The target is a U-box domain-containing protein from Pentapetalae.

Target sequence: MERNRENLAREGAVGGLIGYLSTAEIHKRSLAPMAMSAIENLLSVATAKDAIINHPSGVKAIVKMVFRVSDHQGSESAVNSLLLICSDSKSAREKAIVDGVLTQLLLLLQSQCNGRIKTKARMLLKLLRSMWNE

Starting nanobody, numbered sequentially along its chain: QVQLVESGGALVQPGGSLRLSCAASGFTGSIKGARWYRQAPGKEREWVAGMLFPFLFTSYEDSVKGRFTISRDDARNTVYLQMNSLKPEDTAVYYCNVLGERSYWGQGTQVTVSS

Co-folded model of the target and the binder:
Amino acid sequence: MERNRENLAREGAVGGLIGYLSTAEIHKRSLAPMAMSAIENLLSVATAKDAIINHPSGVKAIVKMVFRVSDHQGSESAVNSLLLICSDSKSAREKAIVDGVLTQLLLLLQSQCNGRIKTKARMLLKLLRSMWNE
Amino acid sequence: QVQLVESGGALVQPGGSLRLSCAASGFTGSIKGARWYRQAPGKEREWVAGMLFPFLFTSYEDSVKGRFTISRDDARNTVYLQMNSLKPEDTAVYYCNVLGERSYWGQGTQVTVSS
Repeated sequence: MERNRENLAREGAVGGLIGYLSTAEIHKRSLAPMAMSAIENLLSVATAKDAIINHPSGVKAIVKMVFRVSDHQGSESAVNSLLLICSDSKSAREKAIVDGVLTQLLLLLQSQCNGRIKTKARMLLKLLRSMWNE
Repeated sequence: QVQLVESGGALVQPGGSLRLSCAASGFTGSIKGARWYRQAPGKEREWVAGMLFPFLFTSYEDSVKGRFTISRDDARNTVYLQMNSLKPEDTAVYYCNVLGERSYWGQGTQVTVSS
């Protein structure tokens, strides 16, 4: 079975980006916002989206980027990414809740982030609430 | 380690009330949400009510709205389903589902609504 080499390269990038974001001290990773933006961009590609959702740490890494004590850089990319994958995947929705997305959204909504980010956070909360009822 | 024990199921006449309990023990982290499901004989399990933390959102399946109330007692680590105005079609085994670090299910409690 032959695969597109471009798709395989994107799958490798997914693993590296998730690995970079998978740390207890994410606020110390100076490139974390850039890595999160790269994850968001990759979600436009179906094979990369599937790789992110199915990665053992993929959803968790994104959830950790929703709220960081250091700053809110990358928060919008994280919320956008979750809006996309949680709308399409019941598995991703449950993983996000298990990984603490609701607590992260509470912290983000109580923070000094800009109103655009708060609006998106509320949209994600509404989506997760409506999908819990299934 | 983690156990969910449902209780409170009984035989009750139409129009009656029951309160189901789902006592959680052995949890090492916070509870993220809780749901009640029910399964009538010969039917698929269906969602009945849900509650999400920390926002305390509650929601209900249309046929139970206004009659059933999901609630929580943090001090006892217990989730409840208050069921009022019970009807024969509410007859089912009721299961609680609690989401903590992972999803946990109880073994069920039988509710029978019959004359």

All structures and binding effects described here are computed predictions rather than measurements.

## Trial 1: F57K

Binder Phe57, in CDR2, rests against target Leu125 and Arg129. Predicted affinity following F57K turns out lower, so the starting design stays. The variant has no reliable binding pose. Lysine probably gives up aromatic packing while bringing a positive charge close to that arginine.

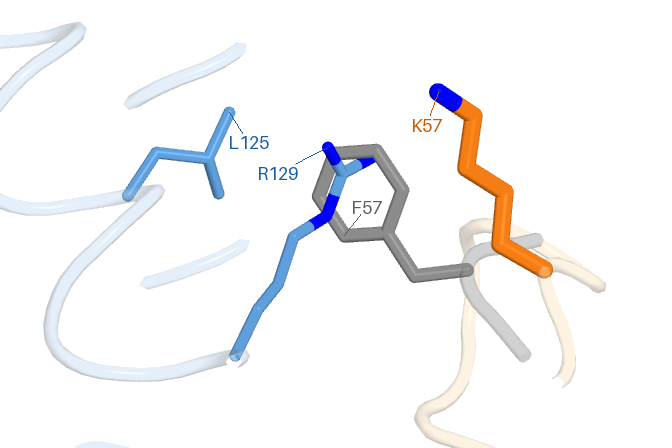
F57K beside target Leu125 and Arg129, with the old side chain gray, the new one orange and target residues blue. Here and below, any dashes link polar atoms that lie close in one sampled model; the description keeps to bonds found in a majority of the models.

## Trial 2: L52D

Binder Leu52, also in CDR2, contacts target Leu102 and Trp132. Judged against the starting design, the L52D variant's predicted hold is looser, and leucine stays. The complex cannot be modelled with confidence, plausibly because a carboxylate is costly to bury between nonpolar side chains.

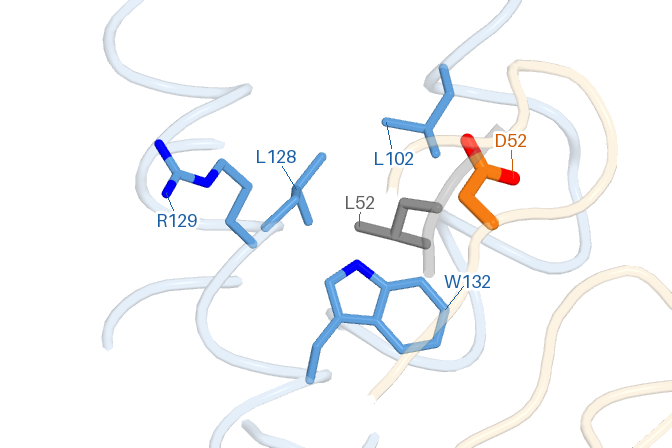
L52D among target Leu102, Leu128, Arg129 and Trp132.

## Trial 3: A34L+G50L+G100S

Binder Ala34, in CDR1, makes a backbone hydrogen bond with target Trp132, which Gly50 in CDR2 grazes. Gly100 in CDR3 lightly touches target Val98. The binding outlook for A34L+G50L+G100S is predicted to be strongly negative, and the set is dropped. No dependable pose emerges. The two leucines may crowd the tryptophan, although their effects are not isolated.

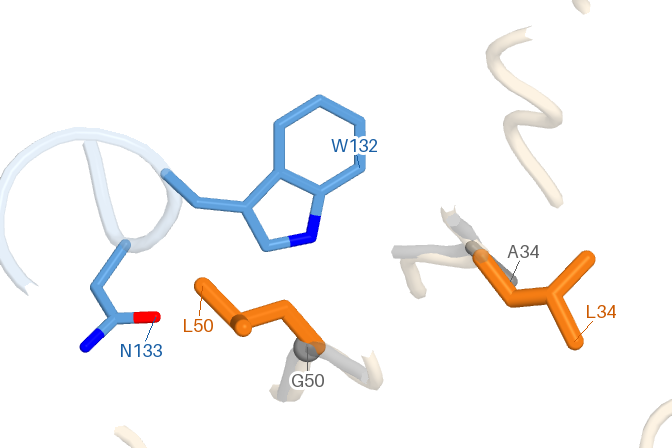
G50L and A34L laid onto the earlier pose, near target Trp132 and Asn133.

## Trial 4: F55I

Binder Phe55, in CDR2, sits on a patch formed by target Leu102, Leu106 and Leu125. The computed outcome of F55I for engagement of the target is an improvement, making this the best design so far. Ile55 keeps those contacts and also reaches target Arg129, suggesting that a compact, branched side chain fits here better than a flat ring. The gain comes even though binder Arg35 now lies near the like charge of target Lys90.

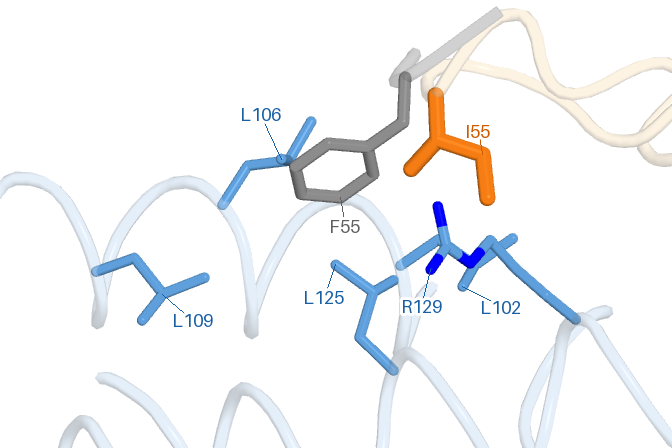
F55I among target Leu102, Leu106, Leu109, Leu125 and Arg129.

## Trial 5: G33D+S59A+S103N

Binder Gly33 (CDR1) and Ser103 (CDR3) brush target Trp132 and Glu94, respectively, while Ser59 (CDR2) hydrogen-bonds to target Asn133. Predicted affinity following these changes turns out much lower, and none is kept. The variant cannot be placed reliably. Alanine cannot make serine's side-chain hydrogen bond, and aspartate brings charge near the tryptophan; either could contribute.

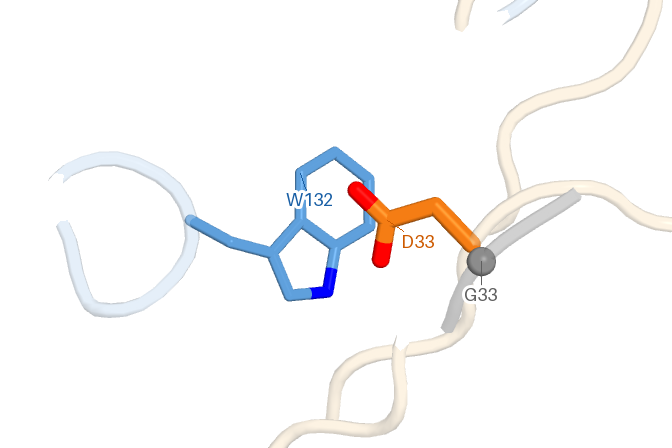
G33D laid onto the earlier pose, beside target Trp132.

## Trial 6: K32Q+F57Y+E101S

Binder Lys32 (CDR1) grazes target Ile97 and Val98, Phe57 (CDR2) now leans on target Arg129, and Glu101 (CDR3) just reaches target Val98. Judged against the best design so far, the variant's modelled hold is firmer, and all three changes are carried forward.

Gln32 settles against target Ile97, while Ser101 remains peripheral. Tyr57 preserves the ring's packing and adds a hydrogen bond to target Asn133. Elsewhere, binder Leu52 trades target Ile97 for Arg129, and binder Arg35 loses both its proximity to target Lys90 and its salt bridge with target Glu94. The new hydrogen bond is an attractive explanation, but the gain belongs to the set.

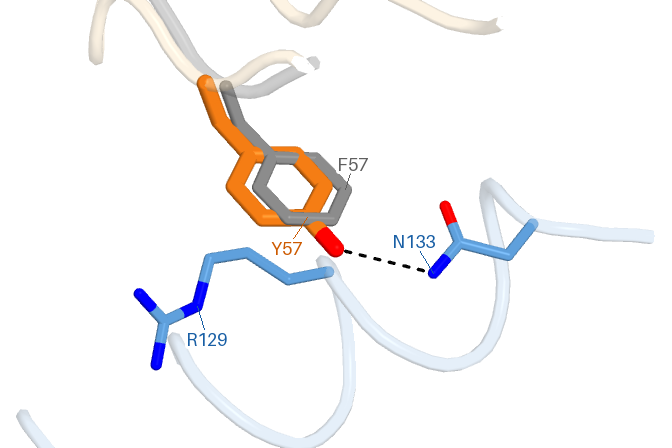
F57Y beside target Arg129 and Asn133.

## Trial 7: L52D

Binder Leu52 now lies against target Leu102, Arg129 and Trp132. The predicted binding outlook for L52D in this setting is strongly negative, so leucine remains. Again there is no trustworthy pose. Any attraction between aspartate and the arginine apparently fails to repay the loss of hydrophobic packing.

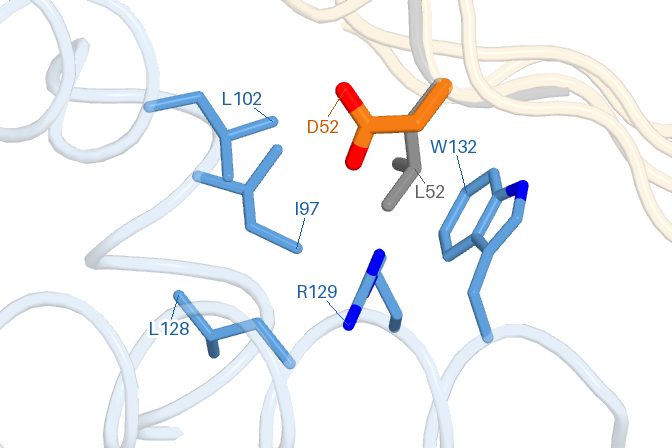
L52D laid onto the earlier pose, among target Ile97, Leu102, Leu128, Arg129 and Trp132.

## Trial 8: P54A

Binder Pro54, in CDR2, touches target Leu102. The outcome of P54A for target engagement is a predicted improvement, and the change is kept. Ala54 touches the same leucine, so contacts do not explain the gain. Removing proline's backbone constraint may let the loop settle more comfortably.

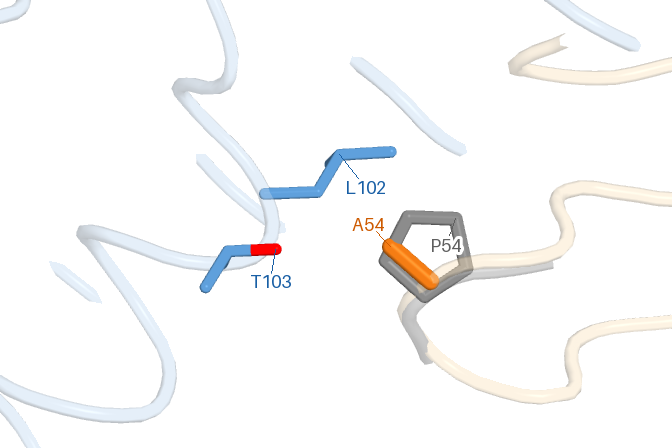
P54A beside target Leu102 and Thr103.

## Trial 9: L56G

Binder Leu56 lies in CDR2 but makes no persistent contact with the target. Computed affinity following L56G turns out lower, and leucine is retained. Gly56 makes no persistent contact either, so any explanation is indirect. Glycine might loosen the loop that positions the neighboring contact residues.

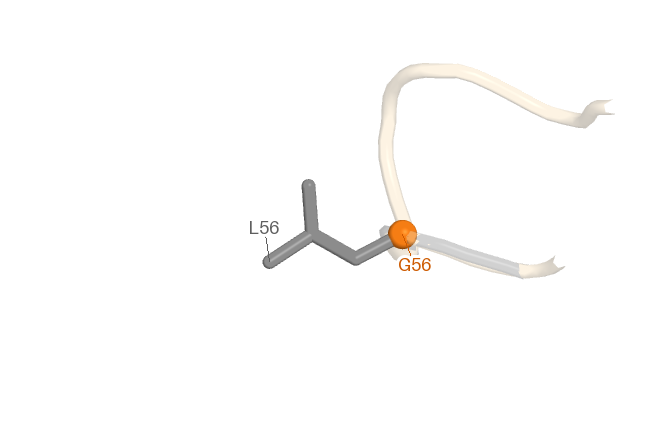
L56G, with no target residue close enough to be drawn.

## Trial 10: A34Y+M51L+I55M

Binder Ala34 and Met51 (CDR2) both form backbone hydrogen bonds with target Trp132, and binder Ile55 covers the target's leucine patch and Arg129. Against the best design so far, this variant's predicted hold is much looser, and it is set aside.

Tyr34 and Leu51 only skim the tryptophan, without the hydrogen bonds, and Met55 loses target Leu106 and Arg129. Binder Leu52 also loses that arginine, although binder Gln32 gains target Val98. Disturbed backbone bonding and reduced packing are both plausible causes.

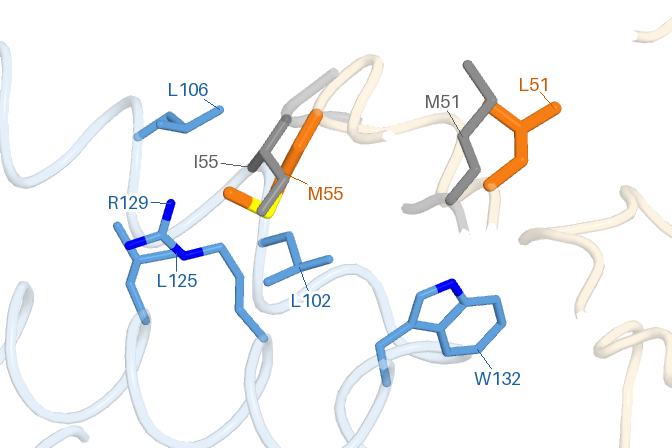
I55M and M51L with target Leu102, Leu106, Leu125, Arg129 and Trp132.

## Trial 11: G29F

Binder Gly29, in CDR1, has no lasting contact with the target. The computed binding outlook for G29F is about neutral, and the change is not adopted. Phe29 also finds no steady partner, which probably leaves its added hydrophobic surface unused.

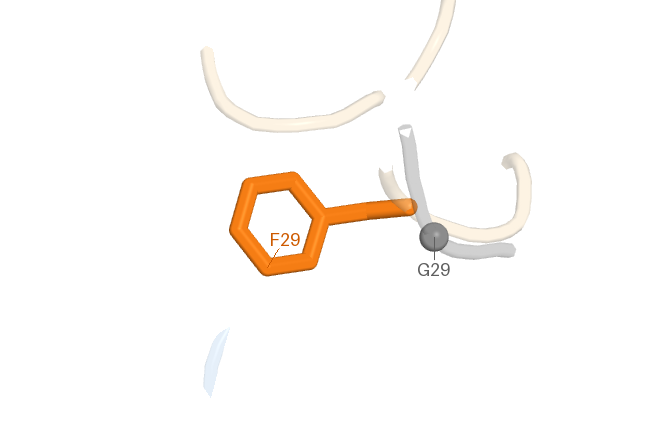
G29F, with no target residue near enough to show.

## Trial 12: A34Y+M51I+L52F

Binder Ala34 and Met51 make their backbone hydrogen bonds with target Trp132, while binder Leu52 fits against target Leu102, Arg129 and Trp132. The predicted outcome of replacing all three is a large loss of engagement, so they stay. No convincing pose is found. Two added rings may overfill the space around the tryptophan, but no single change can be blamed.

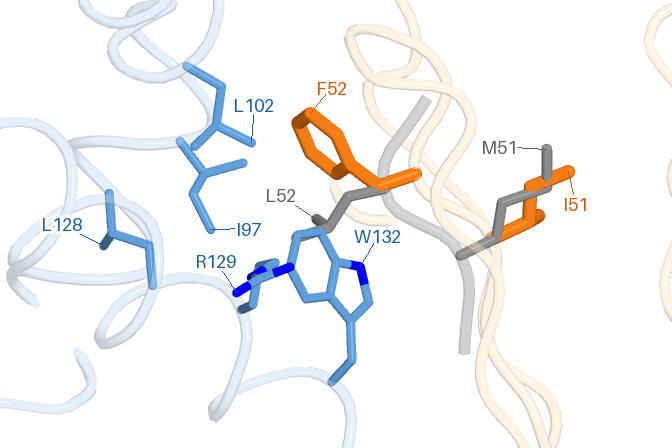
L52F and M51I with target Ile97, Leu102, Leu128, Arg129 and Trp132.

## Trial 13: L56G+Y57W+G100S

In the binder, Leu56 has no steady partner, Tyr57 engages target Arg129 and Asn133, and Gly100 grazes target Val98. Predicted affinity following these changes turns out essentially unchanged, and the best design so far stands.

Trp57 still lies against the arginine but lacks the hydrogen bond, while Gly56 and Ser100 add no contacts. Binder Gln32 loses target Ile97, and framework Trp47 loses target Glu134. Since L56G alone is unfavorable, the other changes may compensate, though the contacts do not show how.

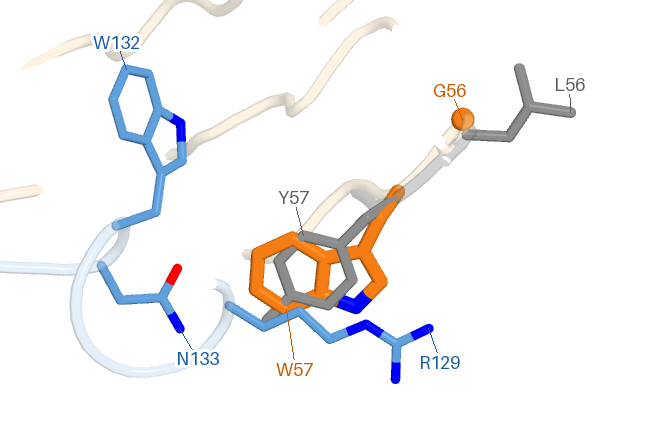
Y57W and L56G with target Arg129, Trp132 and Asn133.

## Trial 14: A34G

Binder Ala34 meets target Trp132 through a backbone hydrogen bond. The A34G variant's modelled hold is neither appreciably firmer nor looser than that of the best design so far, and alanine stays. Gly34 makes the same bond, so the methyl group seems dispensable. This fits a need for a small residue, although larger ones appear only alongside other changes.

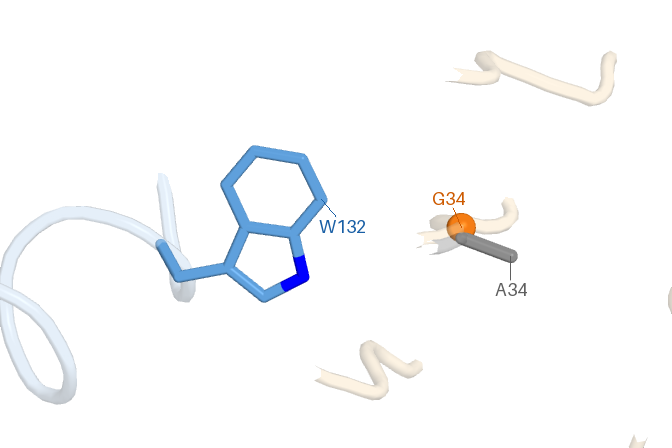
A34G beside target Trp132.

## Trial 15: I55F

Binder Ile55 contacts target Leu102, Leu106, Leu125 and Arg129, and I55F restores the starting residue. The predicted binding outlook is strongly negative, so isoleucine is retained. Phe55 keeps the leucines but loses the arginine. Binder Leu52 loses it too, and binder Tyr57 no longer bonds to target Asn133, while binder Gln32 gains target Val98. The larger ring probably shifts neighboring residues off their partners.

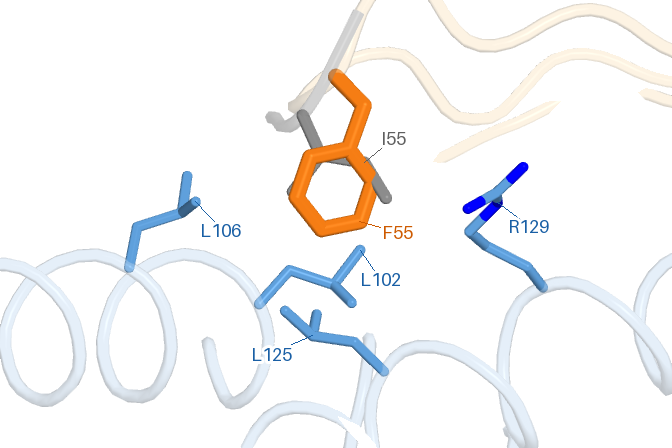
I55F among target Leu102, Leu106, Leu125 and Arg129.

## Trial 16: Y57Q

Binder Tyr57 rests on target Arg129 and hydrogen-bonds to target Asn133. The computed outcome of Y57Q for engagement is a large loss, and tyrosine stays. The variant's pose is uncertain. Glutamine can form hydrogen bonds but offers no ring, and the results with phenylalanine, tryptophan and lysine likewise suggest that an aromatic surface matters most here.

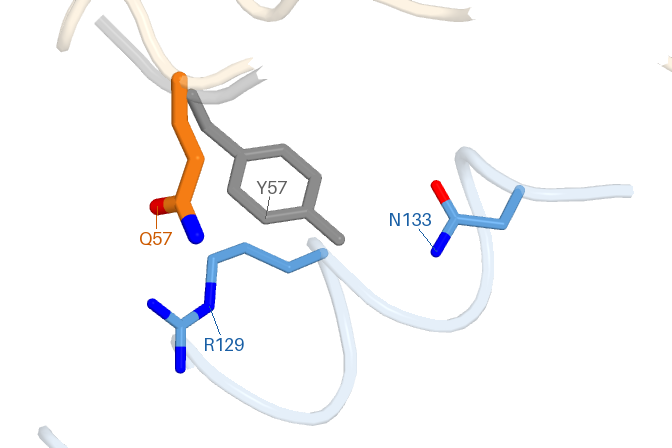
Y57Q laid onto the earlier pose, beside target Arg129 and Asn133.

## Trial 17: L99S

Binder Leu99, in CDR3, nestles among target Glu94, Ile97, Val98 and Trp132. Expected affinity following L99S turns out much lower, and the change is discarded. No reliable complex is obtained. Serine is probably too small and polar to fill this largely hydrophobic site.

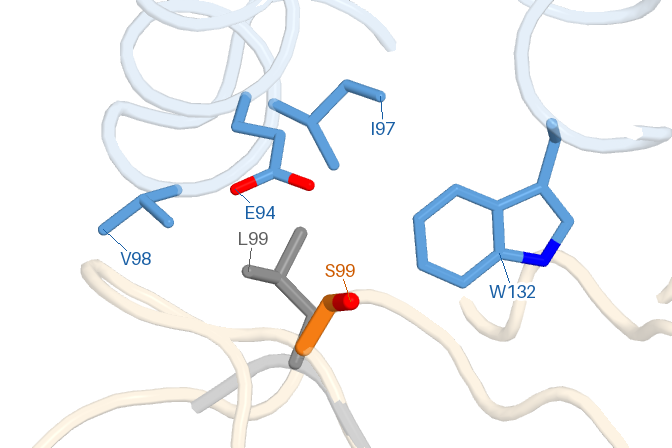
L99S laid onto the earlier pose, among target Glu94, Ile97, Val98 and Trp132.

## The final design

The best design overall carries K32Q+P54A+F55I+F57Y+E101S, from trials 4, 6 and 8. It is predicted to bind far better than the starting nanobody, and its interface is modelled with confidence.

Final sequence: QVQLVESGGALVQPGGSLRLSCAASGFTGSIQGARWYRQAPGKEREWVAGMLFAILYTSYEDSVKGRFTISRDDARNTVYLQMNSLKPEDTAVYYCNVLGSRSYWGQGTQVTVSS

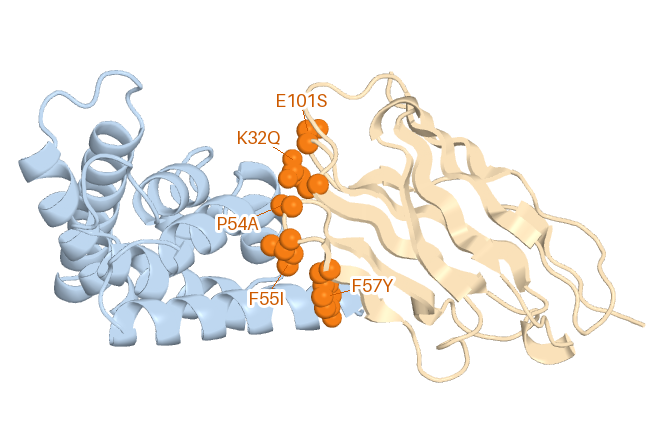
The final complex, with the target pale blue, the binder pale orange and side chains that differ from the start as orange spheres.

## What this target wants from a binder

The predictions favor a binder that surrounds target Trp132 and covers the neighboring hydrophobic helical surface. Binder positions 34 and 51 make backbone hydrogen bonds with the tryptophan, with alanine or glycine serving at 34 and methionine retained at 51. Leucines at binder positions 52 and 99 supply nonpolar packing. On the target's leucine patch, isoleucine is preferred to phenylalanine at binder position 55, and alanine to proline at 54.

Binder position 57 favors an aromatic ring against target Arg129, and tyrosine also bonds to target Asn133, as does binder Ser59. The final model includes further contacts whose importance is not tested separately. Binder Gln32 meets target Ile97, binder Arg35 touches the tryptophan and again pairs with target Glu94, and framework Tyr37 and Trp47 engage target Glu134.

The predictions argue against aspartate at binder position 52, serine at 99, lysine or glutamine at 57, and glycine alone at 56. They also disfavor combinations that add bulk around target Trp132, where the modelled interface appears to depend on a close approach by the binder's backbone.